Mutating a nanobody against a Streptomyces carrier domain-containing protein

Target, the carrier domain-containing protein: MTPPQSLDDDAGDIMATQLAQAWHMTFGTPPDESSNFYEAGGQSIDAARMASAAAQSLPQVEDLDAHLMTSLLNEERWADVVRSGREFIAQSPRDPDLGTAG

Starting nanobody, numbered sequentially along the chain: QVQLQESGGGLVQAGGSLRLSCAASGIDHPIHVMAWYRQTPGKQRERIAIIFVEDFFKYVDSVKGRFTISRDDAKNTMYLQMNSLIPEDTAVYYCNLVIPIGRRPPKFWGRGTQVTVSS

Modelled complex:
Amino acid sequence: MTPPQSLDDDAGDIMATQLAQAWHMTFGTPPDESSNFYEAGGQSIDAARMASAAAQSLPQVEDLDAHLMTSLLNEERWADVVRSGREFIAQSPRDPDLGTAG
Amino acid sequence: QVQLQESGGGLVQAGGSLRLSCAASGIDHPIHVMAWYRQTPGKQRERIAIIFVEDFFKYVDSVKGRFTISRDDAKNTMYLQMNSLIPEDTAVYYCNLVIPIGRRPPKFWGRGTQVTVSS
């Protein structure tokens, strides 16, 4: 059986894609690795809306919306926002696909 | 040193109302996210309402239309107005605050306040 990383990688990929789409819709351009939320013109309401939109695709990851909002407000670079989101997902207590192996 | 102080829990008959308060002290940052969670014995803690910034709120479906989250920034106090209570709302209610600083943002929890809805 493959390790749980492939499930977490899938969720992380969905999160990153959805958050990038929210970024694009908010600021008019896609993010790159060095994109900074405040330099793009972001306000705290933008971070809340973007985080909420991205988290809707992963309702099983509790509190992902609050985490992503916090990351957008605090991380210097887009790459760091994405990495933080992937770490949060990997540390989430629930992984529904692990239960099917038992 | 953020501290959260909850009040307003108690026993109420079905159909009744309660207002929970969460007074926050020691906040040293202009942006903070606050939420109400609840937990019944043997179940996982559930976030039921969150206030992000300004007037951006979210609720779980089971409380939507009955519960209202609000915040008085002058008093650093969050409220949960609970109307049309049903026995399924019986739980310990917890206040949560997150300060969005750093890679591991600090999270703070109140001690919880019991709400019991009798039929």

All structures and outcomes here are computed predictions about the binding interface, not measurements.

1. Q: Is V53Y/P100T a gain, a loss or neutral for predicted binding? A: A loss. In CDR2, V53 packs against target I45, and tyrosine extends this to S44 and A48, adding hydrogen bonds. In CDR3, however, threonine gives up P100's packing on target T70 and L73 and its backbone hydrogen bond to N74. That may outweigh the tyrosine's contacts, and the starting design remains the parent sequence.

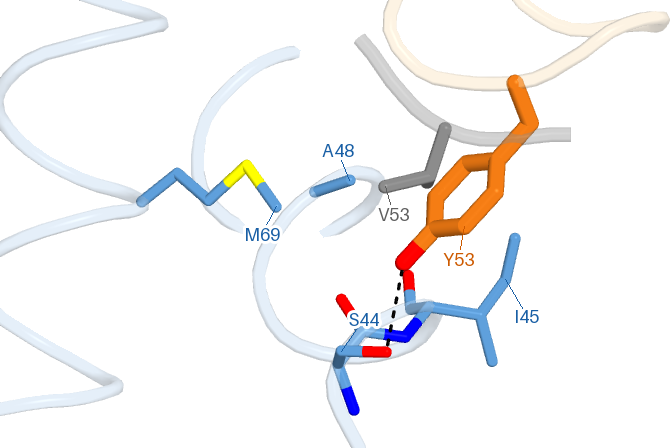
V53Y near target S44, I45 and A48, with the old binder overlaid on the new pose, old side chain gray, new orange and target residues blue. These views use one predicted model apiece and draw its polar contacts as dashes; the description keeps to bonds found in a majority of the models.

2. Q: True or false: compared with the parent sequence, F52W/G102Y changes predicted binding very little. A: False; it deteriorates sharply. F52 in CDR2 rests against target A48, D65, A66 and M69, while G102 in CDR3 grazes N74. The larger rings may not fit, but the variant cannot be placed reliably, so crowding is only a guess.

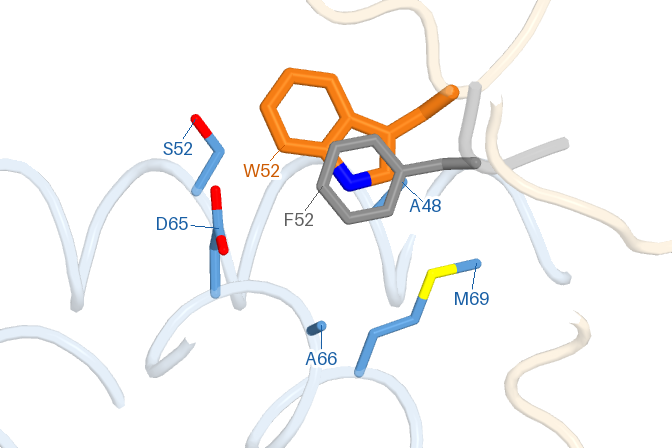
F52W with target A48, D65, A66 and M69.

3. Q: Does predicted binding survive V53I/R103N intact? A: No, it weakens. Isoleucine enlarges the side chain facing target I45, and neutral asparagine cannot reproduce the salt bridges from CDR3's R103 to target E75 and D80. The modelled pose is uncertain, leaving the cause open.

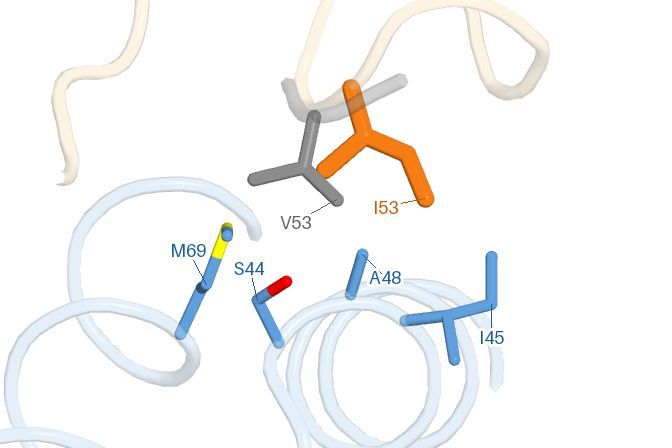
V53I with target S44, I45 and A48.

4. Q: Is F56L/I101P predicted to be better, worse or a tie? A: Worse. The CDR2 ring of F56 lies against target A48, R49 and S52, while I101 only brushes N74. Leucine offers less flat surface and proline constrains CDR3, but without a trustworthy pose neither explanation can be checked.

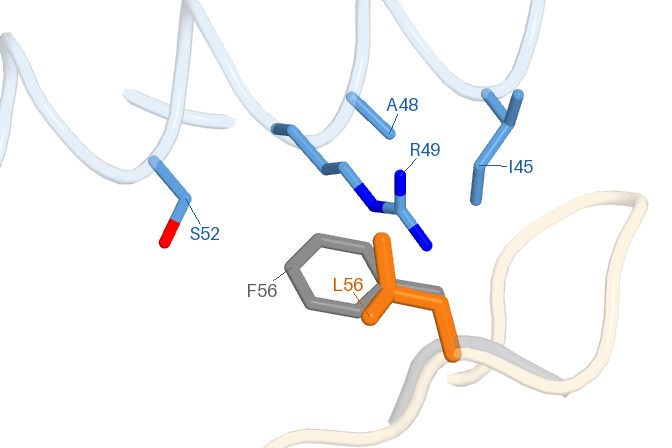
F56L near target A48, R49 and S52, with the variant overlaid on the earlier design's pose.

5. Q: Does F52G/R103N help or hurt predicted binding? A: It hurts badly. Glycine removes the ring that covers target A48, A66 and M69, and asparagine again removes the charge at binder position 103. An empty space at 52 could be costly, though no dependable pose emerges.

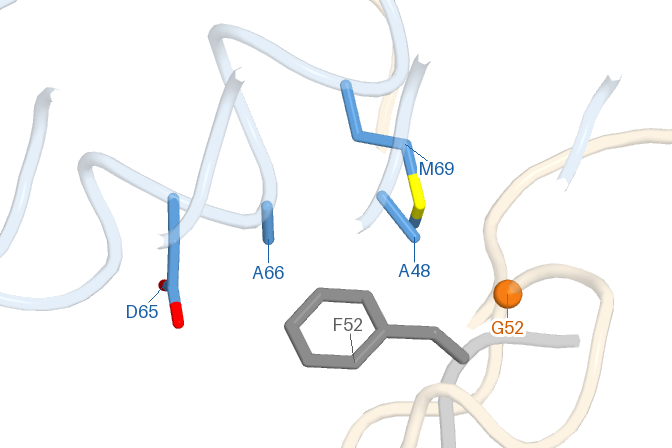
F52G with target A48, D65, A66 and M69.

6. Q: Gain, loss or neutral: what is predicted for V98R/R103K? A: A large gain. V98 in CDR3 scarcely reaches target T70, whereas arginine packs against D63 and A66 and forms a salt bridge with D63. K103 holds no steady contact, so the bridges to target E75 and D80 go, and binder F52 also leaves A66. Pairing a positive charge with D63 plausibly more than compensates, although the mutations are not tested separately. This variant becomes the parent sequence.

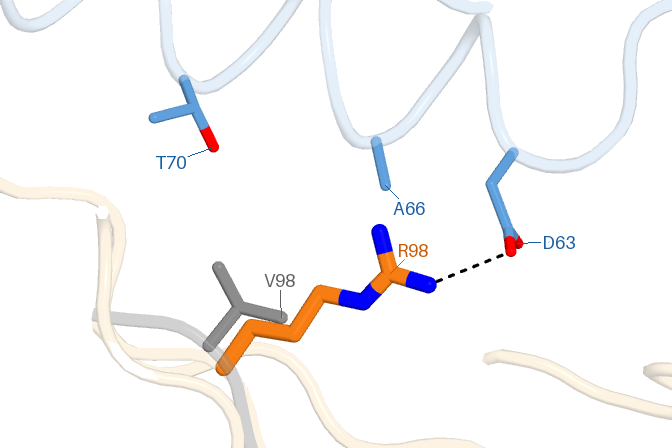
V98R with target D63, A66 and T70.

7. Q: True or false: F52Y/E54L leaves predicted binding almost unchanged. A: False; it falls steeply. Tyrosine keeps the ring's packing and hydrogen-bonds to target D65, but binder K58 loses its salt bridge to that same aspartate. In CDR2, E54's faint touch on target I45 also disappears with leucine. The new hydroxyl may displace a more valuable charge pair.

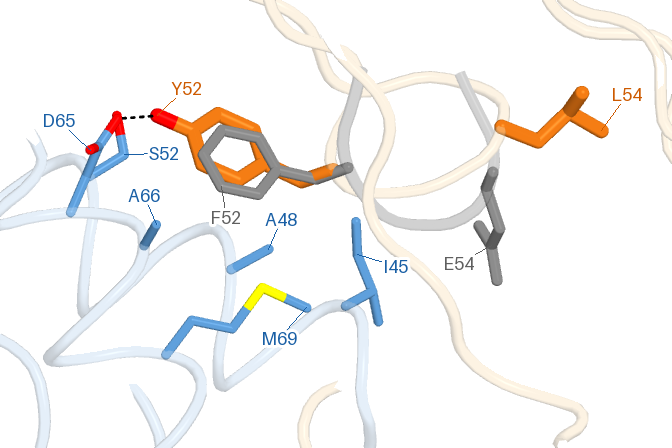
F52Y/E54L with target I45, A48, D65 and M69.

8. Q: Does modelled binding come through F56Y/G102L intact? A: No, it weakens greatly. Y56 keeps packing on target A48, R49 and S52 and hydrogen-bonds to S52, but loses the parent sequence's contact with I45. G102 has a backbone hydrogen bond to target N74, which L102 lacks. Glycine may permit a loop shape that larger residues disfavor.

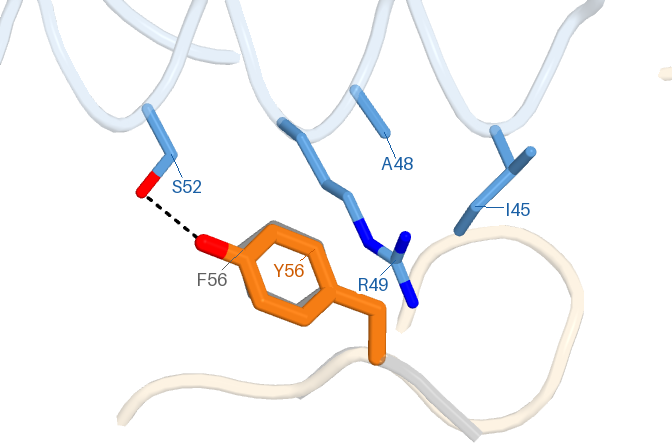
F56Y with target I45, A48, R49 and S52.

9. Q: Better, worse or a tie: how is V53G/R104S expected to bind? A: Much worse. Glycine abandons V53's packing on target S44 and I45, while CDR3 position 104 has no stable contact before or after. The nanobody shifts: despite new contacts elsewhere, V33 leaves target M69, and P100 leaves T70 and L73. Valine may help seat the whole interface.

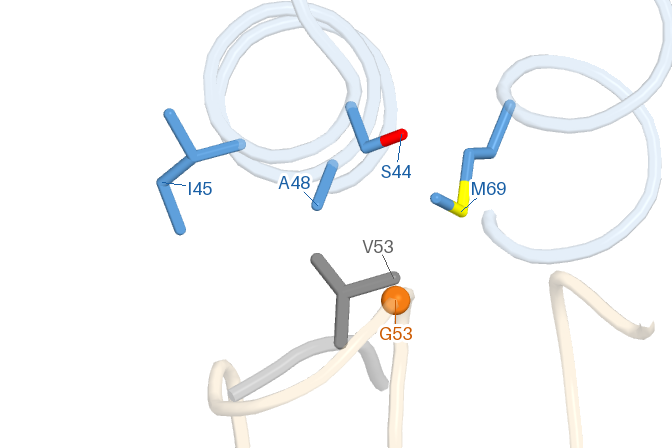
V53G with target S44, I45 and M69.

10. Q: Does V33I/F52L help or hurt in the prediction? A: It helps. In CDR1, isoleucine keeps valine's contact with target M69. L52 retains the ring's partners, target A48, D65 and M69, and adds A66. Binder framework residues Y37 and R47 gain packing on target D63 and E62, respectively. The aliphatic pair may fit this largely nonpolar patch more closely, though neither mutation can be credited alone. Both enter the parent sequence.

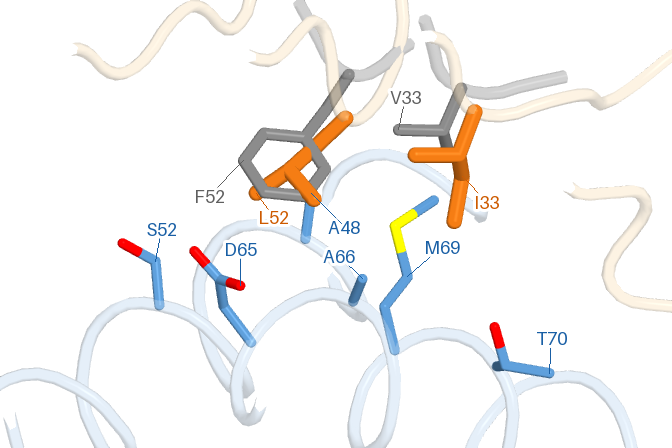
V33I/F52L with target A48, D65, A66 and M69.

11. Q: Would you label F56Y/P100F a predicted gain, a loss or neutral? A: A large loss. Y56 adds target I45 to its partners, and F100 adds N74 to proline's T70 and L73. Farther off, binder R47 stops packing on target E62, and R98 stops packing on D63. Replacing the rigid proline may reshape CDR3 at the expense of these acidic contacts.

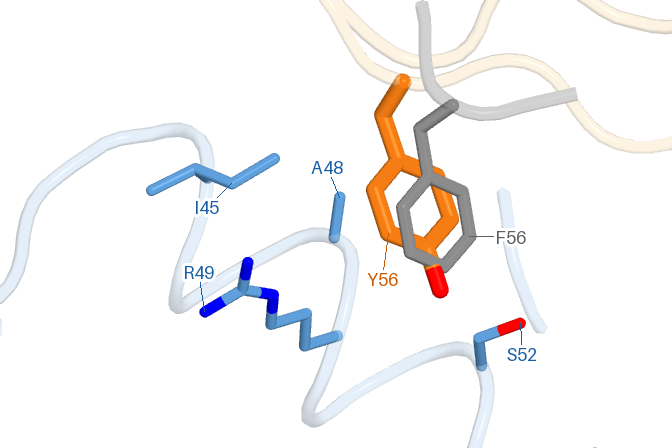
F56Y with target I45, A48, R49 and S52.

12. Q: True or false: I31L/F56Y makes little difference to predicted binding. A: True. In CDR1, leucine turns a glancing contact with target S44 into packing, and Y56 again adds I45, without net benefit. Tyrosine therefore seems tolerable at 56, which casts suspicion on G102L and P100F in rounds 8 and 11. The parent sequence stays.

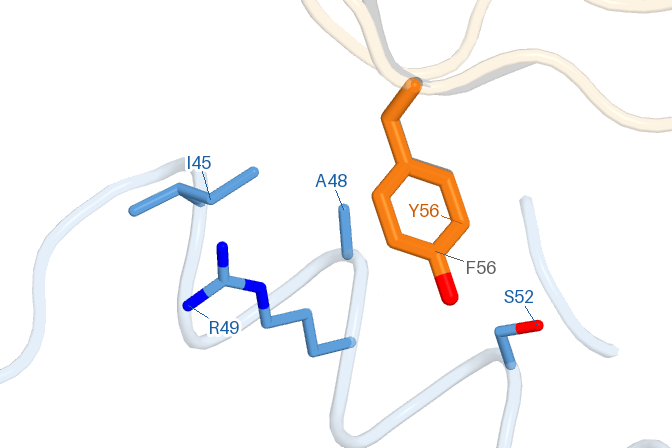
F56Y with target I45, A48, R49 and S52.

13. Q: Is predicted binding preserved with I33L/K58Q? A: No, it drops sharply. L33 keeps target M69 and adds A66. In CDR2, glutamine retains K58's hydrogen bond to target S52 but loses its packing there and its salt bridge to D65. Binder Y37 and R98 also stop packing on target D63. As in round 7, the missing charge pair is a likely contributor.

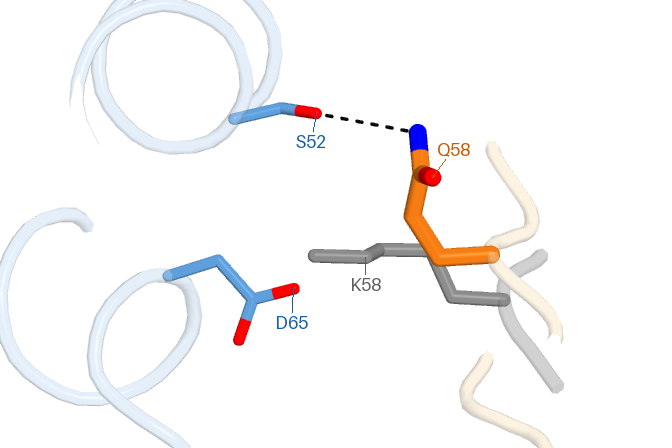
K58Q with target S52 and D65.

14. Q: Which tag fits the prediction for I50A/L52V: better, worse or tie? A: Worse, by a wide margin. I50 in CDR2 only skims target A66, while L52 spans A48, D65, A66 and M69. Shortening both may leave a gap, but the variant's placement is too uncertain to show one.

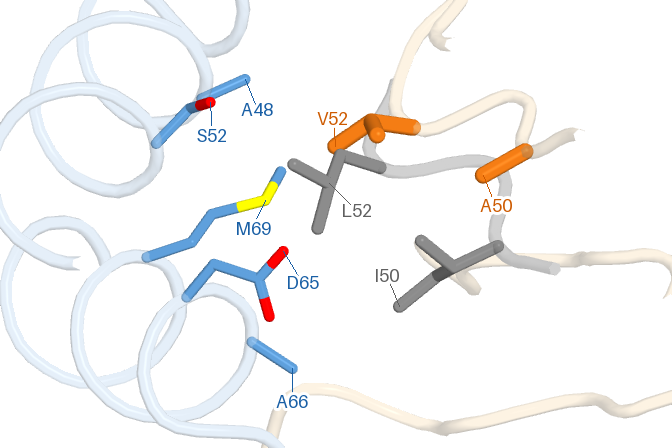
I50A/L52V with target A48, D65, A66 and M69.

15. Q: Is I50L/P100E expected to help or hurt binding? A: It hurts greatly. Position 50 remains marginal, now grazing target D65. E100 packs on and hydrogen-bonds to target T70 but gives up L73. Binder R45 and K107 gain salt bridges to target E62 and D63, yet binder R47 lets go of E62 and Y37 loses packing on D63. The new charge pairs apparently cannot repay the disrupted fit.

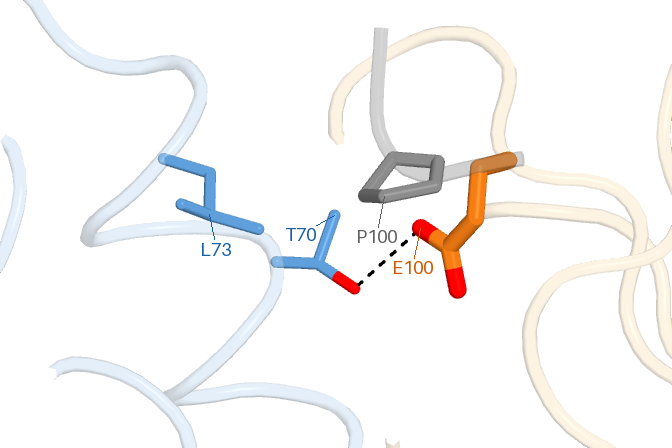
P100E with target T70 and L73.

16. Q: Gain, loss or neutral for predicted binding: L52I/F56Y? A: A large loss, with no reliable pose to inspect. The mutations alter the side chains facing target A66 and M69, and R49 and S52, respectively. Since round 12 tolerates F56Y, L52I is the likelier cause. Isoleucine matches leucine in size but branches nearer the backbone, as valine does, which may spoil the fit.

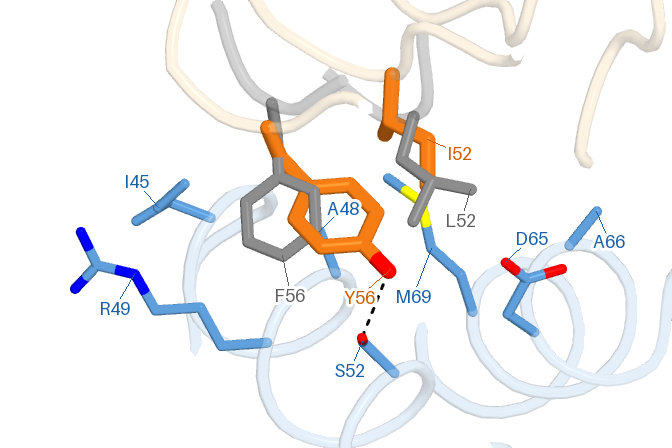
L52I/F56Y with target A48, R49, S52, A66 and M69.

The best design comes from round 10 and carries V33I/F52L/V98R/R103K. Its interface is modelled with confidence, and it is predicted to bind far better than the start.

Final sequence: QVQLQESGGGLVQAGGSLRLSCAASGIDHPIHIMAWYRQTPGKQRERIAIILVEDFFKYVDSVKGRFTISRDDAKNTMYLQMNSLIPEDTAVYYCNLRIPIGKRPPKFWGRGTQVTVSS

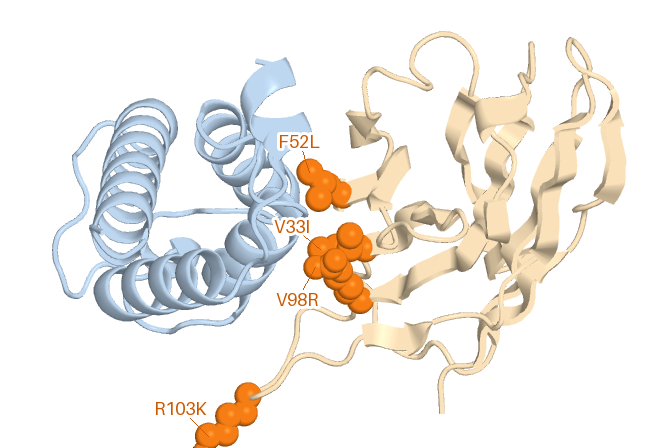
The final complex, target pale blue and binder pale orange, with side chains that differ from the start as orange spheres.

What does this target want from a binder? The predictions favor positive charge facing its acidic residues: binder R98 at D63, K58 at D65 and R47 at both, with Y37 hydrogen-bonding to D63. Salt bridges from binder position 103 appear dispensable.

On the target's helices, they favor closely fitted nonpolar side chains: binder I33 on M69, L52 across A48, A66 and M69, V53 against S44 and I45, and an aromatic ring at 56 over A48, R49 and S52. In CDR3, they favor P100 on target T70 and L73, P105 on T70, and G102 with its backbone bonded to N74.

Because mutations come in pairs, individual preferences remain inferences. The predictions argue against replacing binder V53, P100 or G102, removing the charge at 58, or putting glycine, a larger ring or a beta-branched residue at 52. Added contacts offer little promise when they cost existing packing or charge pairs.